# Side-chain swaps in an antibody against an ArnR1-like protein

The target is an ArnR1-like winged helix-turn-helix domain-containing protein from Thermocladium. The binder, an antibody Fv, faces a mostly helical site with some neighbouring loops. Every structure and binding outcome here comes from a predictive model, not from measurement.

Target sequence: MRDSKKKRSRIEIIADILKYLDNNGCSRPTRMSTALNLSYDKLMDYVKELAAKGMIETNIEGICITSRGLQFLREYIRWSSFAKSFGIDI

Starting antibody: VH: EVKLEESGGGLVQPGGSMKLSCVASGFDASLFPMNWVRQSPEKGLDWVAEIWGLARKEVTHYAESVKGRFTISRDDSKNSVYLQMNNLRPEDTGIYYCTPFSSALDYWGQGTLVTVSA VL: DVVMTQTPLSLPVSLGDQASISCRSSQSLLYSNGNSQLHWFLQKPGQSPKLLIYKVSNRASGVPERFSGSGSGTDFTLKISRVEAEDLGVYFCSQKLENTVTFGGGTKLEIK

This is the structural model for those sequences.
């Protein structure tokens, strides 16, 4: 198990949010807050930012990942794999 | 360049045990959900189990038909996912695929055949 | 568990025809406008499944525009506007609800 006490980087948190939404579909903030180990306020700060960037959207079904958010997640995978080939964890 | 290779299948008697392995290359499997999905002529595609890391915690889910008998696990240092299968039944027969089952990463291995027969 | 019912089980076509495959869930998948965790896969002979359409209507990378998905609630449809030989195989729908995945029984698209 990874040490959950060490702070995640910003990009790691964004990736976790996008992975959660891709895997679970449109989701409610309270479930996300618990699953992502983020305070509600901190989660909603990320949600506002990601929505402004078009990577997620909010509607009556909750918080939903967009195709732009999936593209970011796909590129994150490619970058992570590239960095690991040099022994660098992202 | 993404590759998933399942192994460990074979013939086993009812009540027996077997461990399947899936080795990923070309991506970091620890960053995504990893799933086992099986396929047989009788049941078609049948989801078995999921393991993923989220917020640095491990999460697992199982189909009701395998809960208590199967255990999904992973070894991040080997970029591998495993399925320990105990108390096997004829109904568990099928080709077992390893896949992220993800819109962002659609890759499936070629599968490994498990046959549970007397 | 959510039961996914696919129709037809076999769909014989001529090349160039339009094809339509139905997938119906035993309960609402909740998300109305293409956000439902309803996906379509194609499995060609001797191959693993490949994603065609995700979240009702979104084409996966490299999937031709002749493939489209639609639907909401309990009723979902995959359409192929002009069937080509490479489209032959078995089509599956899948859903994910409450961390549980189920698949439809499959539809074999084959030449008349």
């Amino acid at each position: 198990m990874r040490d959950s006490k060490k702070k995640r980087s910003r990009i790691e948190i964004i990736a976790d949010i996008l992975k959660y939404l891709d895997n679970n579909g449109c989701s409610r903030p309270t479930r996300m807050s618990t699953a992502l180990n983020l305070s509600y306020d901190k989660l909603m700060d990320y949600v506002k930012e990601l929505a402004a960037k078009g990577m997620i959207e909010t509607n009556i079904e909750g918080i939903c990942i967009t195709s732009r958010g999936l593209q970011f997640l796909r590129e994150y995978i490619r970058w992570s794999s590239f960095a690991k080939s040099f022994g660098i964890d992202i | 360049e993404v590759k998933l290779e399942e192994s460990g299948g074979g013939l086993v008697q009812p009540g027996g045990s077997m461990k399947l392995s899936c080795v990923a290359s070309g991506f970091d499997a620890s960053l995504f959900p990893m799933n086992w999905v099986r396929q047989s002529p009788e049941k078609g595609l049948d989801w078995v189990a999921e393991i993923w890391g989220l917020a640095r915690k491990e999460v697992t889910h199982y189909a009701e038909s395998v809960k208590g008998r199967f255990t999904i696990s992973r070894d991040d240092s080997k970029n591998s996912v495993y399925l320990q299968m105990n108390n096997l039944r004829p109904e568990d027969t099928g080709i077992y695929y390893c896949t992220p089952f993800s819109s962002a990463l659609d890759y499936w291995g070629q599968g490994t055949l498990v046959t549970v027969s007397a | 568990d959510v039961v996914m019912t696919q129709t037809p089980l076999s769909l014989p076509v001529s090349l160039g025809d339009q094809a339509s495959i139905s997938c119906r869930s035993s309960q609402s998948l909740l998300y109305s406008n293409g956000n439902s965790q309803l996906h379509w896969f194609l499995q060609k002979p001797g191959q693993s499944p490949k994603l065609l359409i995700y979240k009702v209507s979104n084409r996966a990378s490299g999937v031709p525009e002749r493939f489209s998905g639609s639907g909401s609630g309990t009723d979902f449809t995959l359409k192929i506007s002009r069937v080509e030989a490479e489209d032959l195989g078995v089509y599956f729908c899948s859903q994910k609800l409450e961390n549980t995945v189920t698949f439809g029984g499959g539809t074999k698209l084959e030449i008349k």

Heavy-chain residues carry the prefix H:, light-chain residues L:, and target residues none. Numbering runs sequentially along each chain rather than following an antibody scheme. Each mutant is built on and compared with the current lead, initially the starting antibody.

## 1. L:Y31E

L:Tyr31 in CDR-L1 rests against Cys26 and Glu61. With glutamate here, the mutant is a far poorer predicted binder, and no reliable pose emerges. The swap probably costs ring packing while bringing a negative charge up to the acidic Glu61.

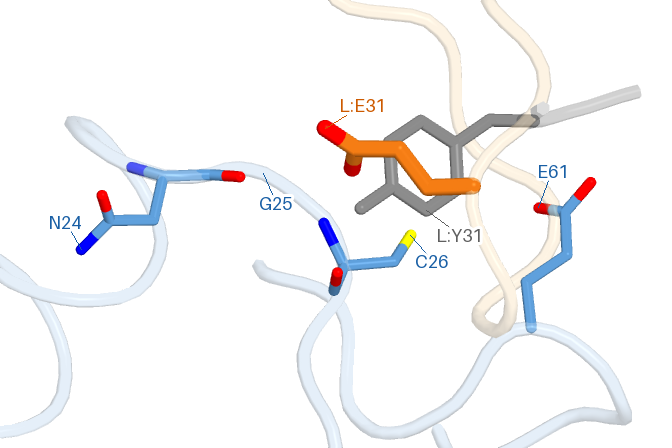
L:Y31E is overlaid on the lead's pose near Cys26 and Glu61, with the old side chain gray, the new one orange and target residues blue. In every panel, a dashed line is a polar contact in that particular model; the text goes by what most predictions agree on, which may be fewer bonds.

## 2. H:S103K

H:Ser103 in CDR-H3 contacts Leu70 and makes a backbone hydrogen bond with Arg74. Lysine makes the modelled interaction much weaker, leaving the binding mode uncertain. A long, positive side chain may be hard to accommodate between a leucine and an arginine.

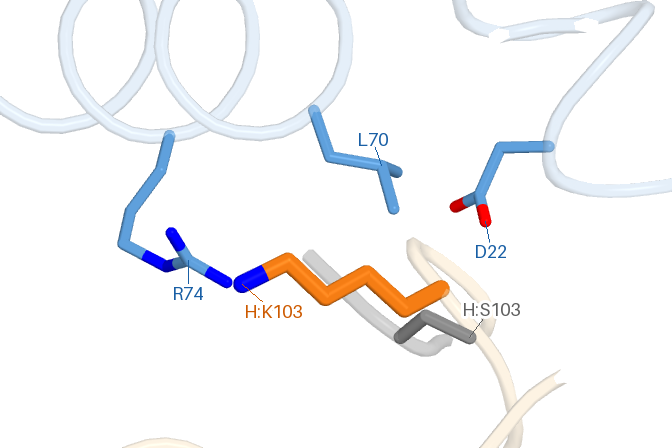
H:S103K is overlaid on the lead's pose beside Asp22, Leu70 and Arg74.

## 3. H:E58L

H:Glu58 in CDR-H2 has no consistent contact with the target. The leucine mutant is superior by the score and becomes the current lead. Leucine makes no lasting contact either, but nearby H:Gly53 gains a backbone hydrogen bond with Lys19. The benefit may therefore be indirect, through the way the loop settles.

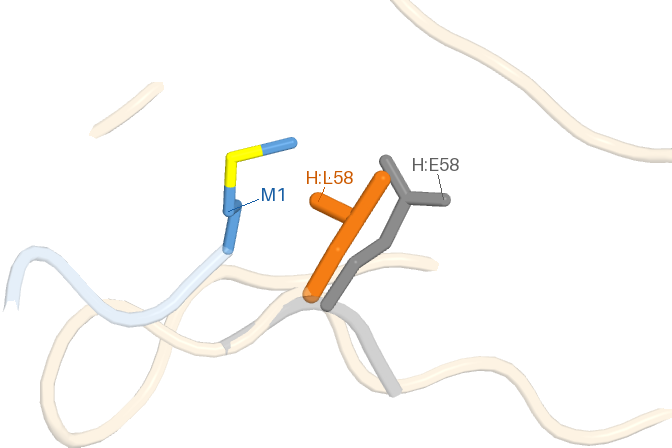
H:E58L is shown with target Met1.

## 4. L:N99T

L:Asn99 in CDR-L3 only grazes Asn24. Threonine leaves predicted binding essentially unchanged, and the swap is not kept. The faint contact disappears, which suggests that it contributes little.

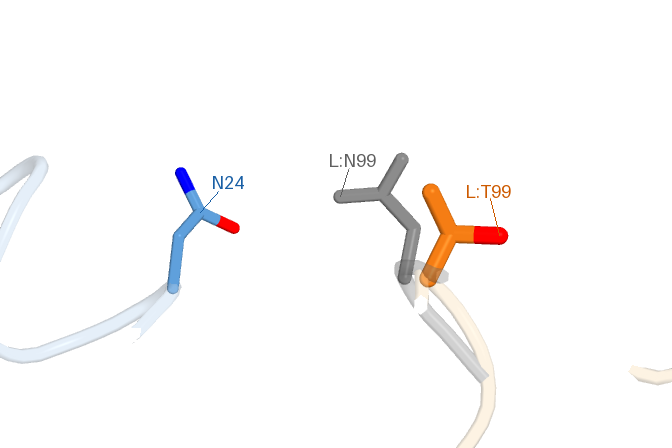
L:N99T is shown with target Asn24.

## 5. H:E50N and H:W52Q

In CDR-H2, H:Glu50 hydrogen-bonds to Asn23, while H:Trp52 lies against Lys19, Tyr20 and Asn23. Replacing them with asparagine and glutamine gives a mutant that is far inferior by the score and cannot be placed with confidence. Amides can form hydrogen bonds but offer nothing like tryptophan's broad surface. That loss is a plausible cause, although the paired swaps cannot be judged separately.

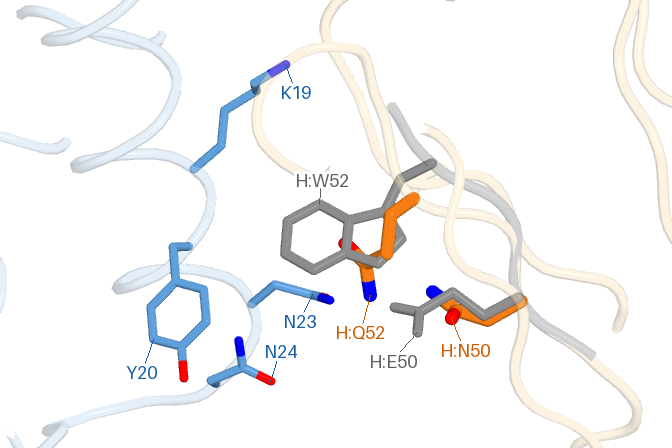
H:E50N and H:W52Q are overlaid on the lead's pose by Lys19, Tyr20, Asn23 and Asn24.

## 6. H:A55T

H:Ala55 in CDR-H2 touches Leu36 and makes a backbone hydrogen bond with Asp16. On changing to threonine, the modelled interaction weakens sharply and no convincing complex forms. Threonine branches close to the backbone, so it may crowd Leu36 or distort the loop.

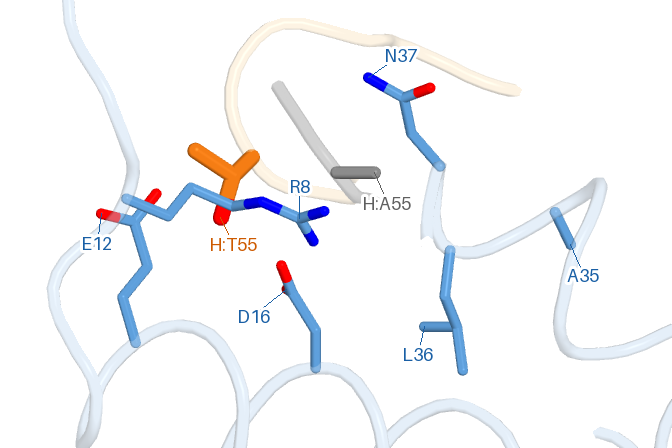
H:A55T is overlaid on the lead's pose near Glu12, Asp16, Ala35 and Leu36.

## 7. H:R56G

H:Arg56 in CDR-H2 forms a salt bridge with Glu12, lies along Arg2 and Arg8, and hydrogen-bonds to the backbone of Lys6 and Lys7. Glycine removes the whole side chain, yet the mutant is about equal by the score. The current lead stays.

Glycine has no stable target contact, and the backbone bonds from H:Gly53 to Lys19 and H:Ala55 to Asp16 also vanish. Arginine's contacts may be worth less than they appear, perhaps because the surrounding positive charges offset its salt bridge.

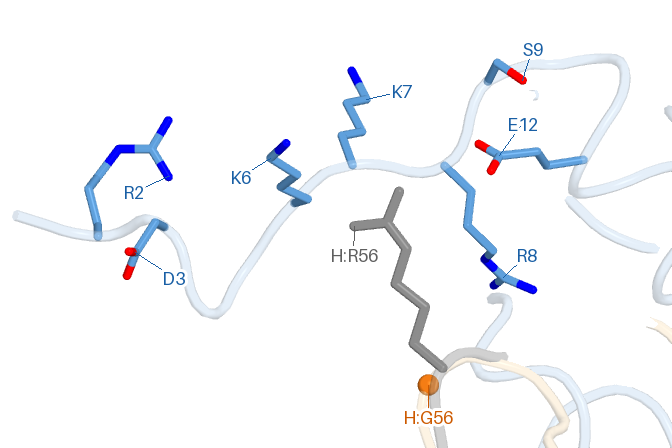
H:R56G is shown with Arg2, Lys6, Lys7, Arg8 and Glu12.

## 8. H:F32D and H:W52Q

H:Phe32 in CDR-H1 nestles against Lys19, Leu73 and Ile77, and H:Trp52 covers Lys19, Tyr20 and Asn23. Aspartate and glutamine in their places yield a much poorer predicted binder with no dependable pose. Two aromatic surfaces go at once, and a charge is introduced near a greasy patch. Either change could be responsible.

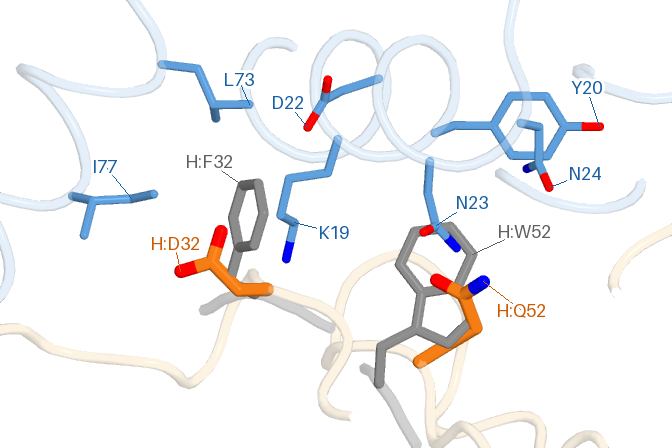
H:F32D and H:W52Q are overlaid on the lead's pose by Lys19, Tyr20, Asn23, Leu73 and Ile77.

## 9. H:R56N

This swap puts asparagine in place of H:Arg56, which reaches Glu12 and the basic stretch from Arg2 to Arg8. The modelled interaction gets far weaker, and the antibody's placement becomes uncertain. Losing the salt bridge cannot be the whole explanation, since glycine loses it too. Asparagine may suit the loop's shape poorly, but the contacts do not settle the question.

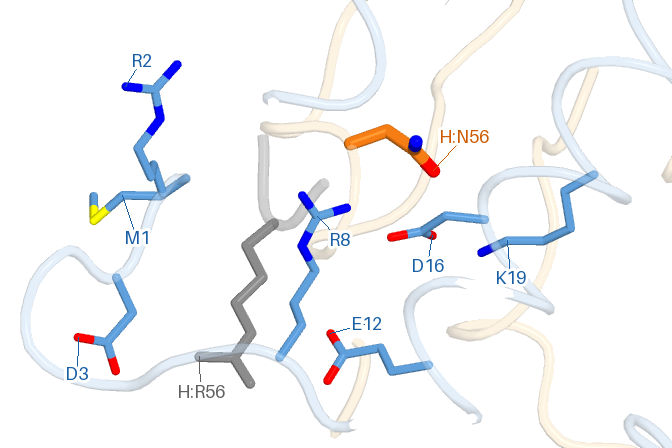
H:R56N is overlaid on the lead's pose near Arg2, Arg8, Glu12 and Asp16.

## 10. H:W52M

Here H:Trp52 alone changes, to methionine, at its seat against Lys19, Tyr20 and Asn23. The mutant is greatly inferior by the score and finds no trustworthy pose. Hydrophobic character alone seems insufficient: this surface probably needs a large, flat ring, a reading that also fits both glutamine-containing mutants.

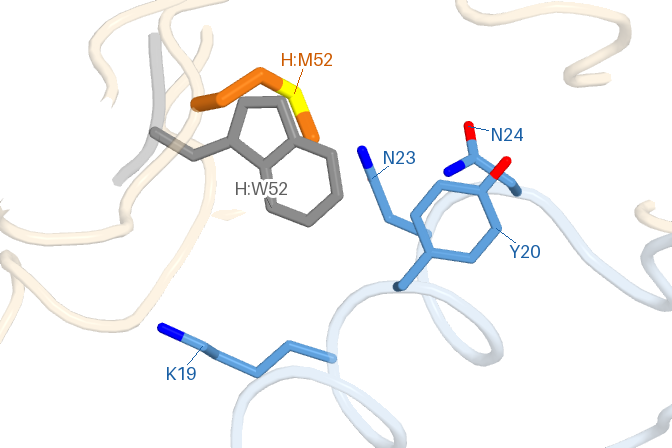
H:W52M is overlaid on the lead's pose beside Lys19, Tyr20 and Asn23.

## 11. H:K57P

H:Lys57 in CDR-H2 makes no persistent contact with the target. Proline here produces a far poorer predicted binder, without a well-defined complex. Because proline restricts the backbone and lacks an amide hydrogen, it may reshape the loop that presents the contacting residues from H:Trp52 to H:Arg56.

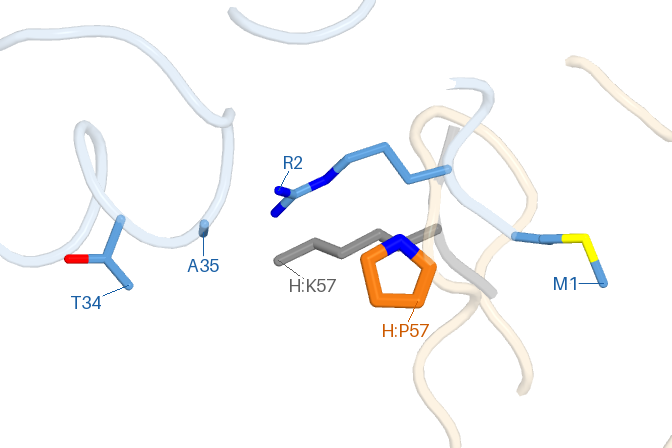
H:K57P is overlaid on the lead's pose with Met1, Arg2, Thr34 and Ala35.

## 12. H:F32Y

Tyrosine adds a hydroxyl to the ring of H:Phe32, which sits against Lys19, Leu73 and Ile77. The modelled interaction gets stronger, and this mutant takes over as the current lead.

H:Tyr32 keeps that packing and adds a hydrogen bond to Asp22, while L:Gln37 gains contact with Asn24. Tyrosine probably suits this boundary between nonpolar and charged surface because its ring serves one side and its hydroxyl the other.

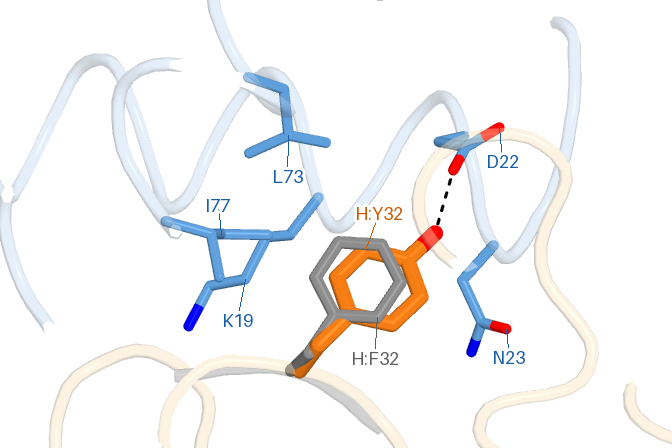
H:F32Y is shown among Lys19, Asp22, Leu73 and Ile77.

## 13. H:E50R and H:W52F

Arginine replaces H:Glu50, a hydrogen-bond partner of Asn23, and phenylalanine replaces H:Trp52 against Lys19, Tyr20 and Asn23. By the score the pair is far inferior, and no credible pose results. The smaller ring may cover too little, or the longer, oppositely charged arginine may disrupt the fit around Asn23. Phenylalanine by itself remains untested.

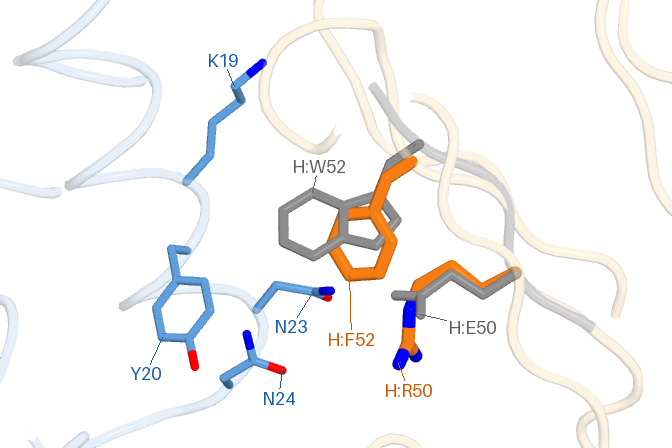
H:E50R and H:W52F are overlaid on the lead's pose near Lys19, Tyr20 and Asn23.

## 14. H:G53K and L:L97Y

H:Gly53 in CDR-H2 makes a backbone hydrogen bond with Lys19, whereas L:Leu97 in CDR-L3 has no regular target contact. With lysine and tyrosine respectively, the mutant is a better predicted binder, and both swaps enter the current lead.

H:Lys53 retains the backbone bond, and L:Tyr97 does not engage the target. The changes appear in CDR-H1: H:Phe27 now meets Arg78, and H:Asp28 trades a backbone bond with Ser81 for packing and a backbone-to-backbone bond with Ile77. An indirect adjustment of the fit seems likely, but neither swap can be credited alone.

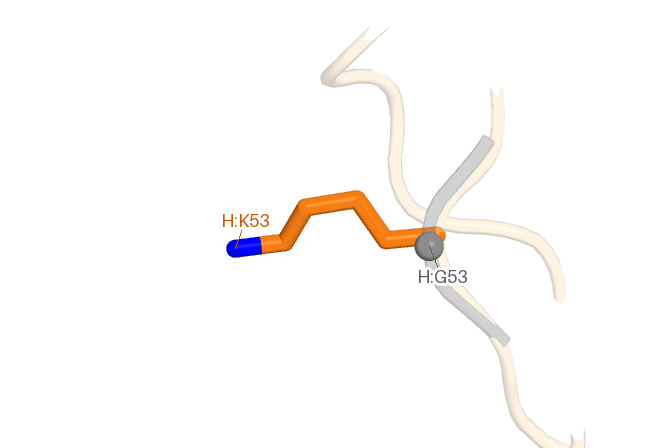
H:G53K is shown with no target residue close enough to draw.

## 15. L:K96Y

L:Lys96 in CDR-L3 hydrogen-bonds to both the side chain and the backbone of Asn23. Tyrosine makes this a much poorer predicted binder.

The new residue packs against Asn23 and hydrogen-bonds to it, but the bond to the target backbone is gone. H:Pro33 also loses its packing on Asn23, H:Tyr32 on Asp22, and H:Asp28 on Ile77. New polar links, including a salt bridge from L:Lys55 to Asp22, do not compensate. The bulky ring probably disturbs a close fit that slender lysine allows.

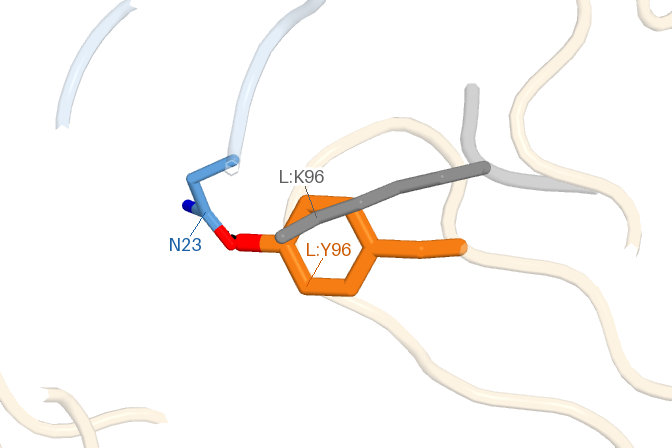
L:K96Y is shown with target Asn23.

## 16. H:R56W and H:A104W

In the current lead, H:Arg56 pairs with Glu12, touches Arg8 and sits near the like charge of Arg2. H:Ala104 in CDR-H3 contacts Leu70 and makes a backbone bond with Arg74. With tryptophan at both positions, the modelled interaction gets weaker, so neither swap is kept.

H:Trp56 lies along Lys6, Lys7 and Arg8 and hydrogen-bonds to Glu12. H:Trp104 spreads across Asp22, Leu70, Leu73, Arg74 and Ile77, but lacks the backbone bond. Elsewhere, H:Leu31 reaches Ser81 and L:Lys55 engages Asp22, while H:Phe27 leaves Ile77 and Arg78 and H:Asp28 loses its backbone bond with Ile77. The added bulk may displace CDR-H1, though which tryptophan matters more is unresolved.

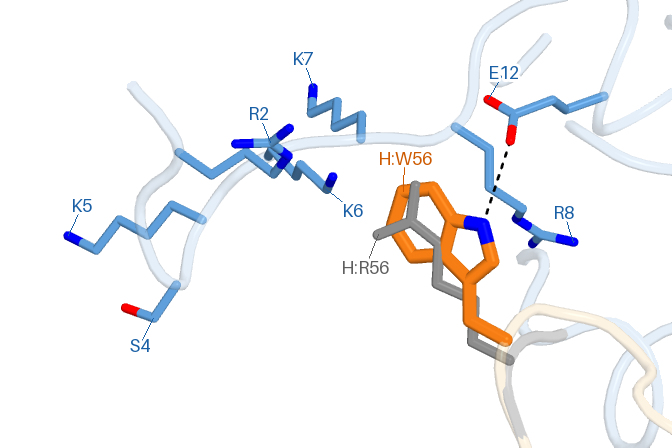
H:R56W is shown with Arg2, Lys6, Lys7, Arg8 and Glu12.

## The resulting antibody

The best design is mutant 14, carrying H:E58L, H:F32Y, H:G53K and L:L97Y. It is a far better predicted binder than the starting antibody, and its interface is modelled with confidence.

Final antibody: VH: EVKLEESGGGLVQPGGSMKLSCVASGFDASLYPMNWVRQSPEKGLDWVAEIWKLARKLVTHYAESVKGRFTISRDDSKNSVYLQMNNLRPEDTGIYYCTPFSSALDYWGQGTLVTVSA VL: DVVMTQTPLSLPVSLGDQASISCRSSQSLLYSNGNSQLHWFLQKPGQSPKLLIYKVSNRASGVPERFSGSGSGTDFTLKISRVEAEDLGVYFCSQKYENTVTFGGGTKLEIK

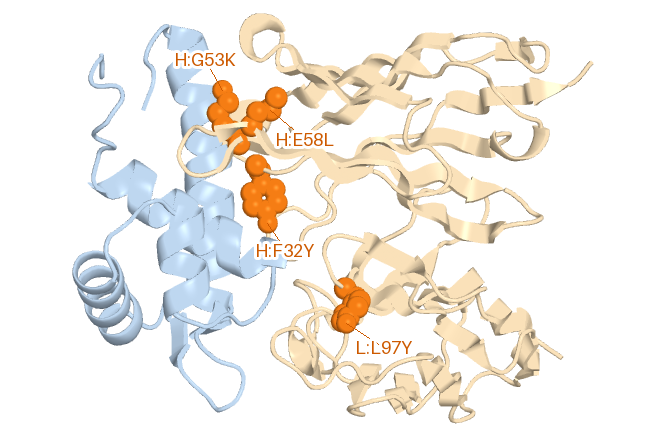
The whole final complex shows the target in pale blue, the antibody in pale orange and the changed side chains as orange spheres.

## What this target wants

The predictions favor an interface centred on Lys19, Tyr20, Asp22 and Asn23, extending to the nonpolar patch of Leu70, Leu73 and Ile77. They favor tryptophan at H:52 for broad packing and tyrosine at H:32 to join that patch to Asp22. Asn23 is best served, among the variants tried, by lysine at L:96 and glutamate at H:50, although the latter is never changed alone. Small residues suit H:55 and H:103, and tyrosine is preferred to glutamate at L:31.

The models disfavor acid near Glu61, lysine near Arg74, branching at H:55, proline at H:57 and a tyrosine ring at L:96. H:56 accepts arginine or glycine but not asparagine. Finally, extra contacts do not guarantee stronger predicted binding, while loop side chains that stay clear of the target can still improve the modelled fit.